Q: The target is a bacterial ArsR family transcriptional regulator: MTELNQPGRQPGWNYLSNHSHVLICLVQNPHARIRDIAARVQITERAVQRILQDLEAAGVITKEKQGRRNRYTINLEGHLRHPLESHARVRDLLAFAVEEGL

The starting nanobody, numbered sequentially along its chain, is: EVKLVESGGGLVQPGGSLRLSCAASGGSISRSLLGWYRQTPGKQRDLVADITSRGITNYGDSVKGRFTISRDNTKNTVYLQMNSLKPEDTAVYYCARGQVDFGKKILVLTVYWGQGTQVTVSS

Predicted starting complex, target first:
């Protein structure tokens, strides 16, 4: 309920989870701060932090900082987690999401 | 090695204009998300403007209509034209370059930051 804070939005559900939405945000806007991701996904900053922790723990993302360079590595080889989708890989999820390019 | 160098900052009176430039070296920016951020002491960096590789722009609410981001891929440079400057625009302005590299097994997202250039709007 609290994650749906946009008046006039079609109520109910999305095809993709918020974990997918956060991952898509990172690819589309590598500059994004936690606050920016939260606004785009329409969830709290705490929820974004938890999702990033989940993604790191699962080995989907790896974060590095070296001076004035921040870097995420996304493992494209990992399988999606639900048994109905476990034949697909992270690359399949991201393929349609990167149309905006950077 | 990727390097970003900002220039064009300085002291300007309210209502005045400045143009910031950020020159990139260490590779073409043609596939990069470019942006300008600003920071005042004790606060986090705030988005001022960004521009995608295809030229789609986005602006922070407080600067929309007054600032214009642009890019020149042949010169590896991103610009910020700042008009109608206000005292609250006083900050250190940072250039950012976001890059996405596609490999067979991994996708690498890298953000490079410049050193910053001071903009001071004061009478």
């Amino acid at each position: 309920m609290t994650e749906l804070n946009q008046p006039g939005r079609q109520p109910g559900w999305n095809y993709l989870s918020n974990h997918s939405h956060v991952l898509i945000c990172l690819v589309q806007n590598p500059h994004a701060r936690i606050r920016d991701i939260a606004a785009r996904v329409q969830i709290t900053e705490r929820a974004v932090q938890r999702i990033l922790q989940d993604l790191e723990a699962a080995g989907v993302i790896t974060k590095e900082k070296q001076g004035r360079r921040n870097r995420y590595t996304i493992n494209l080889e990992g399988h999606l987690r639900h048994p109905l989708e476990s034949h697909a890989r992270v690359r399949d999820l991201l393929a349609f999401a990167v149309e905006e390019g950077l | 090695e990727v390097k970003l160098v900002e220039s064009g900052g300085g002291l300007v009176q309210p209502g005045g204009s400045l143009r910031l430039s950020c020159a990139a070296s260490g590779g073409s920016i043609s596939r990069s998300l470019l942006g300008w951020y600003r920071q005042t002491p004790g606060k986090q960096r705030d988005l001022v403007a960004d521009i995608t590789s295809r030229g789609i722009t986005n602006y922070g609410d407080s600067v929309k209509g007054r600032f214009t981001i642009s890019r020149d891929n042949t010169k590896n440079t991103v610009y910020l034209q700042m008009n109608s400057l206000k005292p609250e625009d006083t900050a250190v302005y940072y250039c950012a370059r976001g890059q996405v590299d596609f490999g067979k097994k991994i996708l690498v997202l890298t953000v490079y930051w410049g050193q910053g250039t001071q903009v001071t709007v004061s009478s």

A: Every structure and outcome here is a computational prediction, and none comes from an experiment.

Q: Step 1 is L34→I in the binder's CDR1, where leucine only grazes the target's H31. How does it fare?

A: It is inferior to the start by the score, and no reliable pose emerges. So faint a contact does not explain the loss; perhaps isoleucine's branching disturbs the nanobody's own packing.

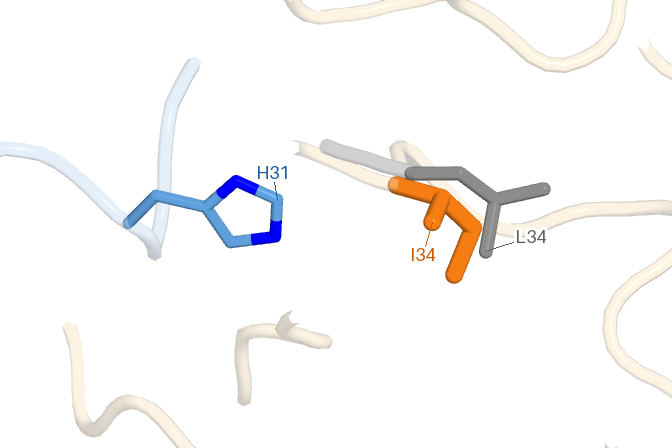
L34→I is overlaid on the earlier pose near target H31, with the old side chain gray, the new one orange and target residues blue. Here and below, any dashes link polar atoms that lie close in one sampled model; the description keeps to bonds found in a majority of the models.

Q: Step 2 is V111→Q in CDR3. The valine rests against the target's P30 and H31 and forms a backbone-to-backbone hydrogen bond with its N70. What happens?

A: A large predicted loss follows, and the binder cannot be placed with confidence. A longer, polar side chain probably suits those two rings less well than compact valine.

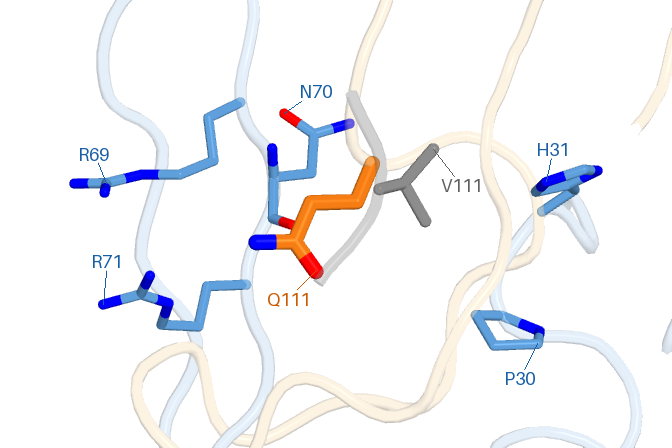
V111→Q is laid onto the earlier pose beside target P30, H31 and N70.

Q: Step 3 is Y112→W, at a CDR3 residue lying against the target's R69. What does the larger ring do?

A: It brings a predicted gain, making this the best design so far. Tryptophan keeps the same partner, and its broader face may cover more of the arginine.

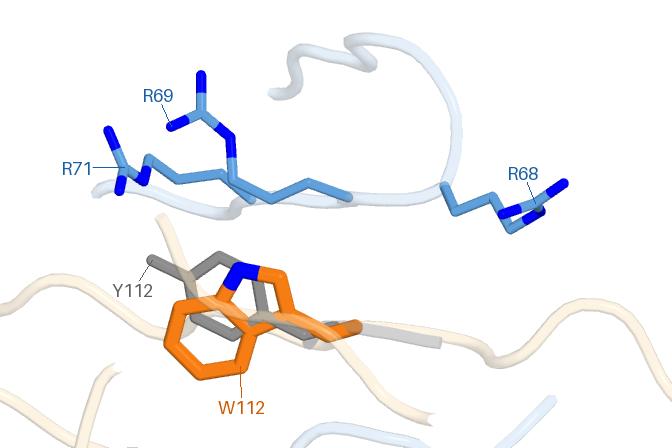
Y112→W is shown with target R68, R69 and R71.

Q: Step 4 is G103→D/V108→W, both in CDR3. The glycine brushes the target's L76, and the valine leans on its R71. What is the result?

A: The pair is far inferior by the score to the best design so far, with no dependable pose. Losing glycine's flexibility or adding tryptophan's bulk could be responsible, but their effects cannot be separated.

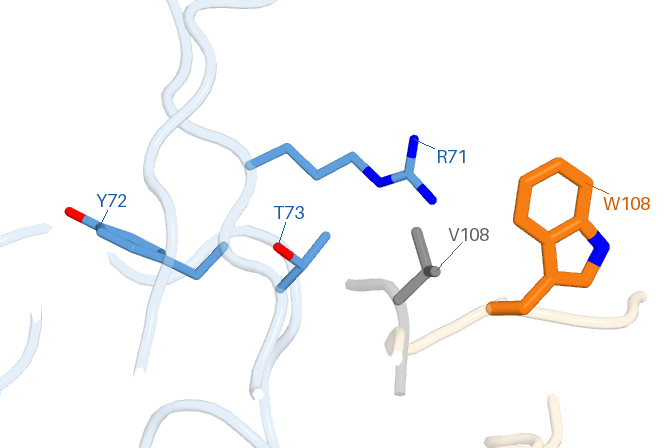
V108→W appears beside target R71, Y72 and T73.

Q: Step 5 is V111→W, replacing the valine that meets the target's P30, H31 and N70. How does it compare?

A: It is a predicted loss. Tryptophan keeps those contacts and adds packing against target N70, while binder L109 reaches target P30. However, binder L33 loses its backbone hydrogen bond to target H31, and binder T110 leaves target R69. The ring seems to fit at its neighbors' expense.

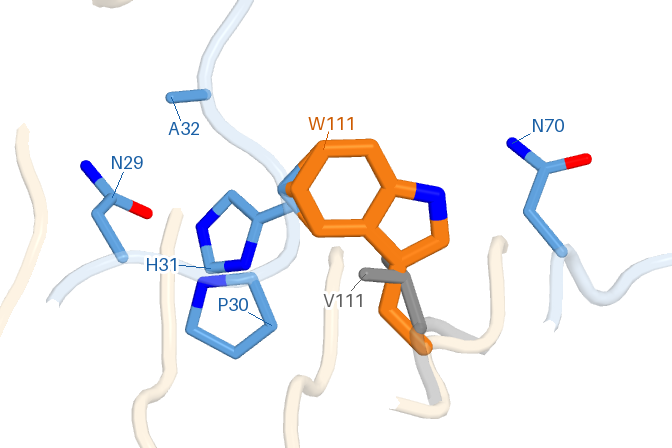
V111→W is drawn among target P30, H31 and N70.

Q: Step 6 is V111→A, shortening that same valine by the target's P30 and H31. What follows?

A: The predicted loss is large, and the pose is uncertain. Alanine probably leaves too little to pack. Taken with glutamine and tryptophan, this suggests a site suited to a nonpolar side chain of about valine's size.

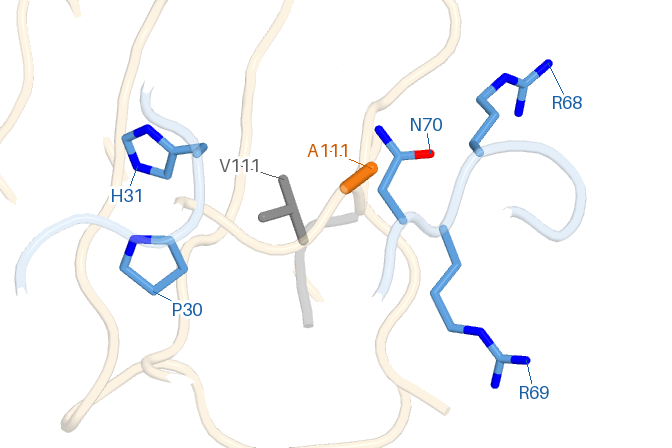
V111→A is superimposed on the earlier pose near target P30, H31 and N70.

Q: Step 7 is L109→M/T110→S in CDR3. The leucine sits among the target's L26, V27, Y72 and I74, pairing backbones with Y72, and the threonine touches target R69. How do they do?

A: By the score they are far inferior, and no convincing complex is predicted. Flexible methionine may fit the hydrophobic patch poorly, or serine may support an extended backbone less well. Neither is tested alone.

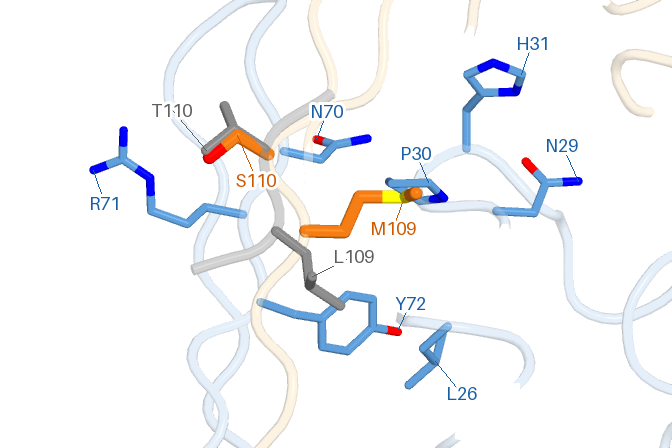
L109→M/T110→S is overlaid on the earlier pose with target L26, P30, R71 and Y72.

Q: Step 8 is L33→I in CDR1. Here the leucine contacts the target's N29, P30 and H31, with a backbone hydrogen bond to that histidine. What changes?

A: The variant is superior by the score and is carried forward. Isoleucine still meets target N29 and H31, without the P30 contact or the hydrogen bond. Elsewhere, binder D50 gains a hydrogen bond to target N29, and binder L109 reaches target P30, so the new shape may help its surroundings settle.

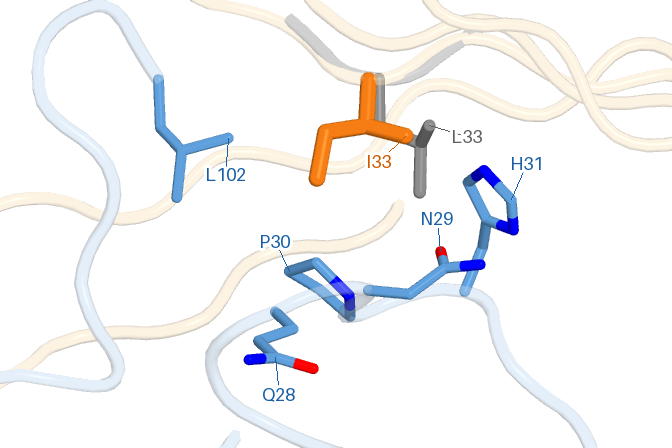
L33→I is shown beside target N29, P30 and H31.

Q: Step 9 is K104→Q, at a CDR3 residue whose backbone hydrogen-bonds to the target's R91. Does removing the charge matter?

A: The two are about level by the score, so lysine stays. Glutamine makes the same bond, which presumably needs no particular side chain.

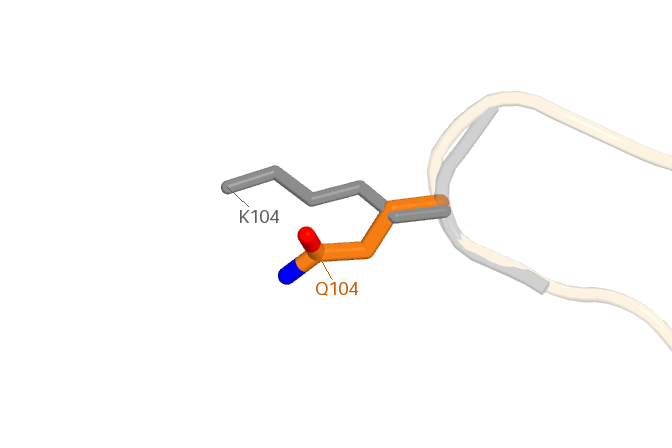
K104→Q is shown with no target residue near enough to draw.

Q: Step 10 is S30→A/R31→D in CDR1, where neither residue has a lasting contact with the target. What is the effect?

A: The prediction is essentially unchanged, and the pair is not kept. The new residues form no steady contact either, which probably explains why even reversing a charge matters little.

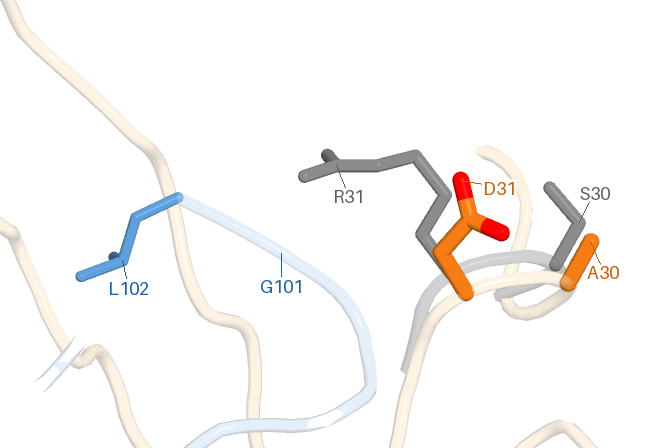
S30→A/R31→D appears with target G101 and L102.

Q: Step 11 is K104→I, again where the binder's backbone bonds to target R91. What about a hydrophobic residue?

A: There is no clear predicted gain or loss, and lysine remains. The backbone bond persists, and isoleucine apparently finds nothing to pack against.

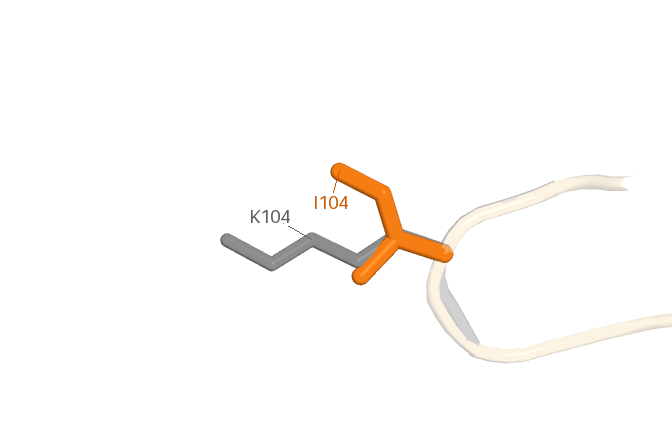
K104→I is pictured without target residues, as none lies close enough.

Q: Step 12 is F102→T/T110→V in CDR3. The phenylalanine lies against the target's V98, and the threonine against its R69. How does that turn out?

A: It gives a large predicted loss and no trustworthy pose. Removing the aromatic ring may cost hydrophobic packing, though losing threonine's hydroxyl could also contribute.

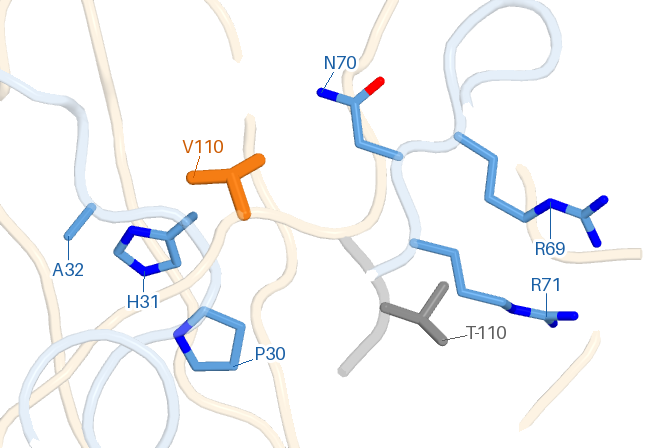
T110→V is laid onto the earlier pose near target R69, N70 and R71.

Q: Step 13 is K104→R, keeping a positive charge at the residue bonded to target R91. Any difference?

A: It roughly ties by the score and is not adopted. Arginine preserves the backbone bond, as glutamine and isoleucine do, suggesting that these side chains contribute little here.

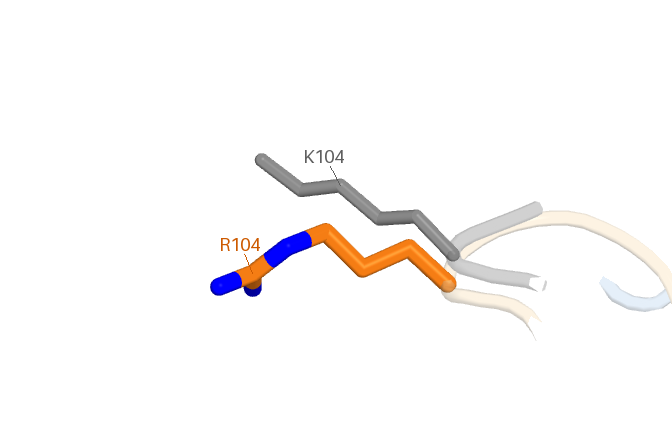
K104→R is displayed with no target residue within drawing range.

Q: Step 14 is W112→Y, restoring tyrosine where tryptophan rests on the target's R69. What comes of it?

A: It is far inferior by the score, and the binder's placement becomes uncertain. This agrees with step 3 that the broader ring probably suits the arginine, although the contacts do not explain why the reversal has the larger effect.

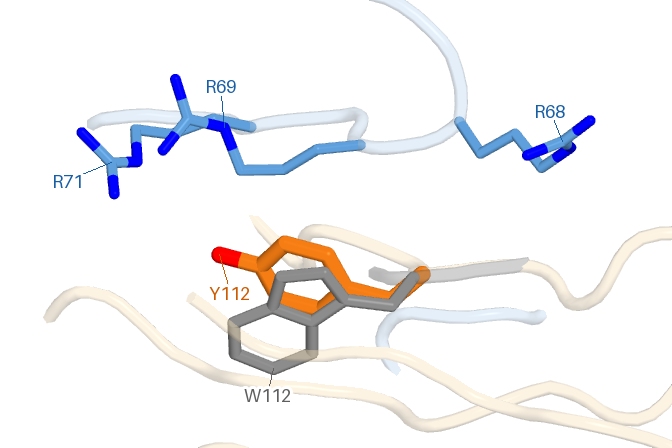
W112→Y is superimposed on the earlier pose beside target R68, R69 and R71.

Q: Step 15 is K105→D in CDR3. The lysine pairs backbones with the target's L76 and lies against its E77. What does the opposite charge do?

A: The prediction holds about steady, so lysine is retained. Aspartate keeps both contacts and forms a salt bridge with target R91, but also puts negative charge near target E77. The attraction and repulsion may cancel.

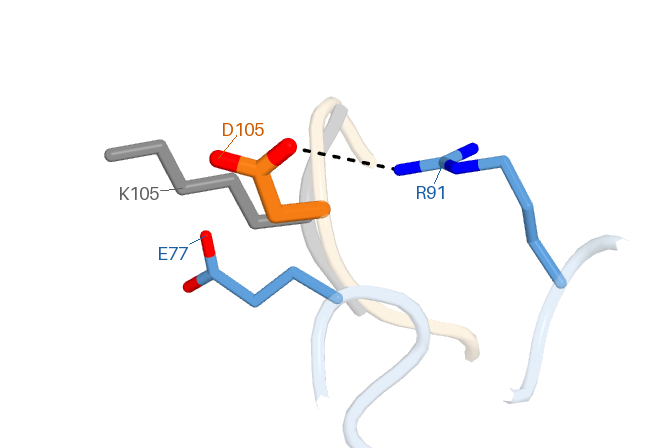
K105→D is drawn with target E77 and R91.

Q: Step 16 is I33→L/I106→Y. The CDR1 isoleucine touches the target's N29 and H31, and the CDR3 isoleucine touches its T73. Where does this land?

A: The result is a large predicted loss. Leucine keeps both contacts and regains the backbone bond to target H31, and tyrosine spans target T73 and N75, but binder L109 loses target P30. Undoing step 8 probably accounts for some of the loss, while tyrosine's share is unknown.

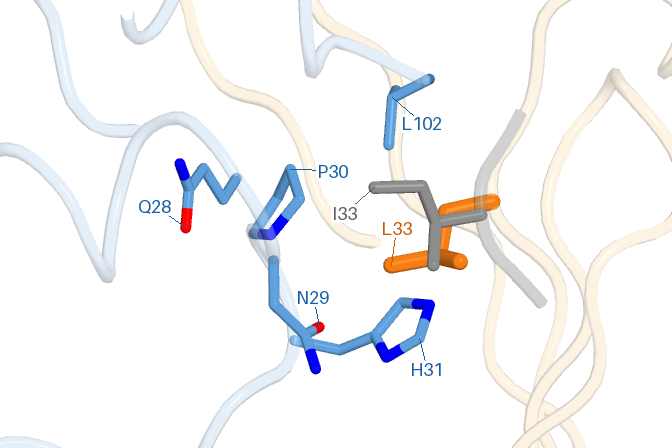
I33→L is shown near target N29, P30 and H31.

Q: Step 17 is G35→R/S53→E. The CDR1 glycine is in slight contact with the target's H31, as is the CDR2 serine with its G101. How do charged residues fare?

A: Together they are far inferior by the score, leaving no well-defined pose. Arginine may lack room where glycine sits, or glutamate may be repelled by the target's acidic tail. Either could be the cause.

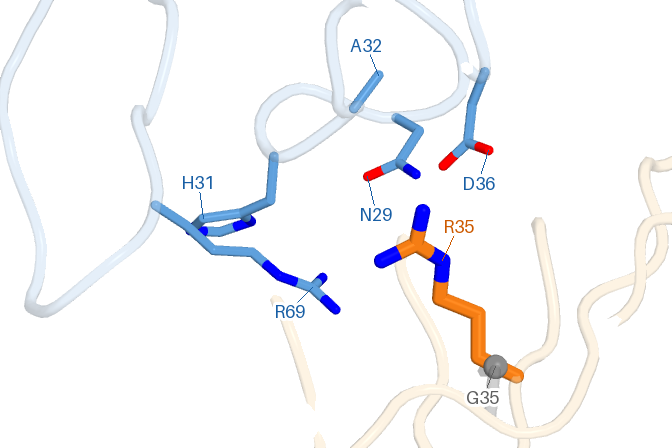
G35→R appears among target N29, H31, A32 and D36.

Q: Step 18 is D50→Y in CDR2. The aspartate hydrogen-bonds to the target's N29 and sits against its H31. What is predicted?

A: A large predicted loss results. Tyrosine gives up both contacts and merely skims target L102. Binder I33 also loses target N29, and binder V100 loses target P30. A small polar residue seems to suit this spot, where a bulky ring may displace the surrounding interface.

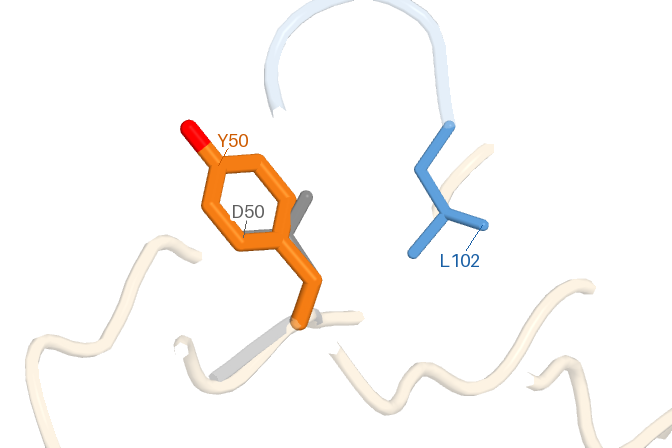
D50→Y is shown near target L102, with the old binder laid onto the new pose.

Q: Step 19 is K104→P/L107→I in CDR3. The lysine's backbone bonds to target R91, while the leucine contacts the target's V27, I74 and L76 and pairs backbones with I74. How does the pair do?

A: It is superior by the score and is kept. Proline retains the bond to target R91. Isoleucine keeps the backbone pairing but packs only against target L76, while binder V100 picks up target V27. Proline may stiffen the loop, or isoleucine may favor a strand conformation, but neither can be credited alone.

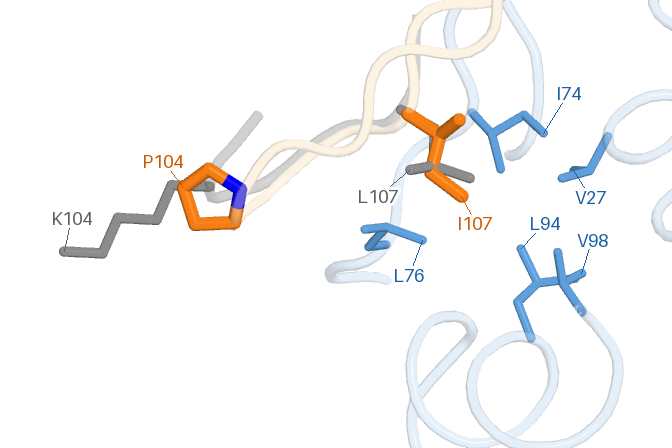
K104→P/L107→I is drawn with target V27, I74, L76, L94 and V98.

Q: Which design is best overall?

A: The one carrying L33→I/K104→P/L107→I/Y112→W is far superior to the start by the score, with a confidently predicted interface: EVKLVESGGGLVQPGGSLRLSCAASGGSISRSILGWYRQTPGKQRDLVADITSRGITNYGDSVKGRFTISRDNTKNTVYLQMNSLKPEDTAVYYCARGQVDFGPKIIVLTVWWGQGTQVTVSS

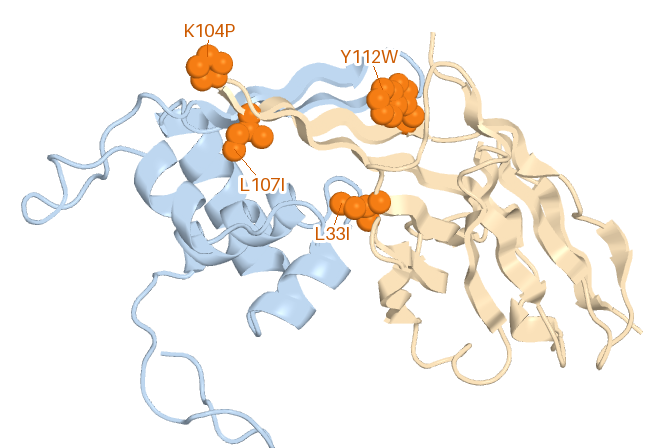
The whole final complex shows the target in pale blue and the binder in pale orange, with side chains that differ from the start as orange spheres.

Q: What does this target want from a binder?

A: The predictions favor a CDR3 that runs alongside the target's strand, with binder positions 105, 107, 109, 111 and 113 pairing backbones with target L76, I74, Y72, N70 and R68. Along it, they favor compact, nonpolar valine at 111 against target P30 and H31, and broad tryptophan at 112 against target R69. The best design also has hydrophobic F102, I107 and L109 on nonpolar target residues, plus P104 in the loop, though these are tested only in paired substitutions.

Around the target's N29 and H31, the predictions favor isoleucine at binder position 33 and a small hydrogen-bonding aspartate at 50. The framework contributes too, with binder Y37 hydrogen-bonding to target H31 and binder D46 forming a salt bridge with target R35. Binder positions 30, 31, 104 and 105 tolerate the substitutions tried.

The predictions argue against shrinking, enlarging or adding polarity to the binder's V111, against tyrosine at 50 or 112, and against isoleucine at 34. With less certainty, they also discourage added bulk at binder positions 35, 106 and 108.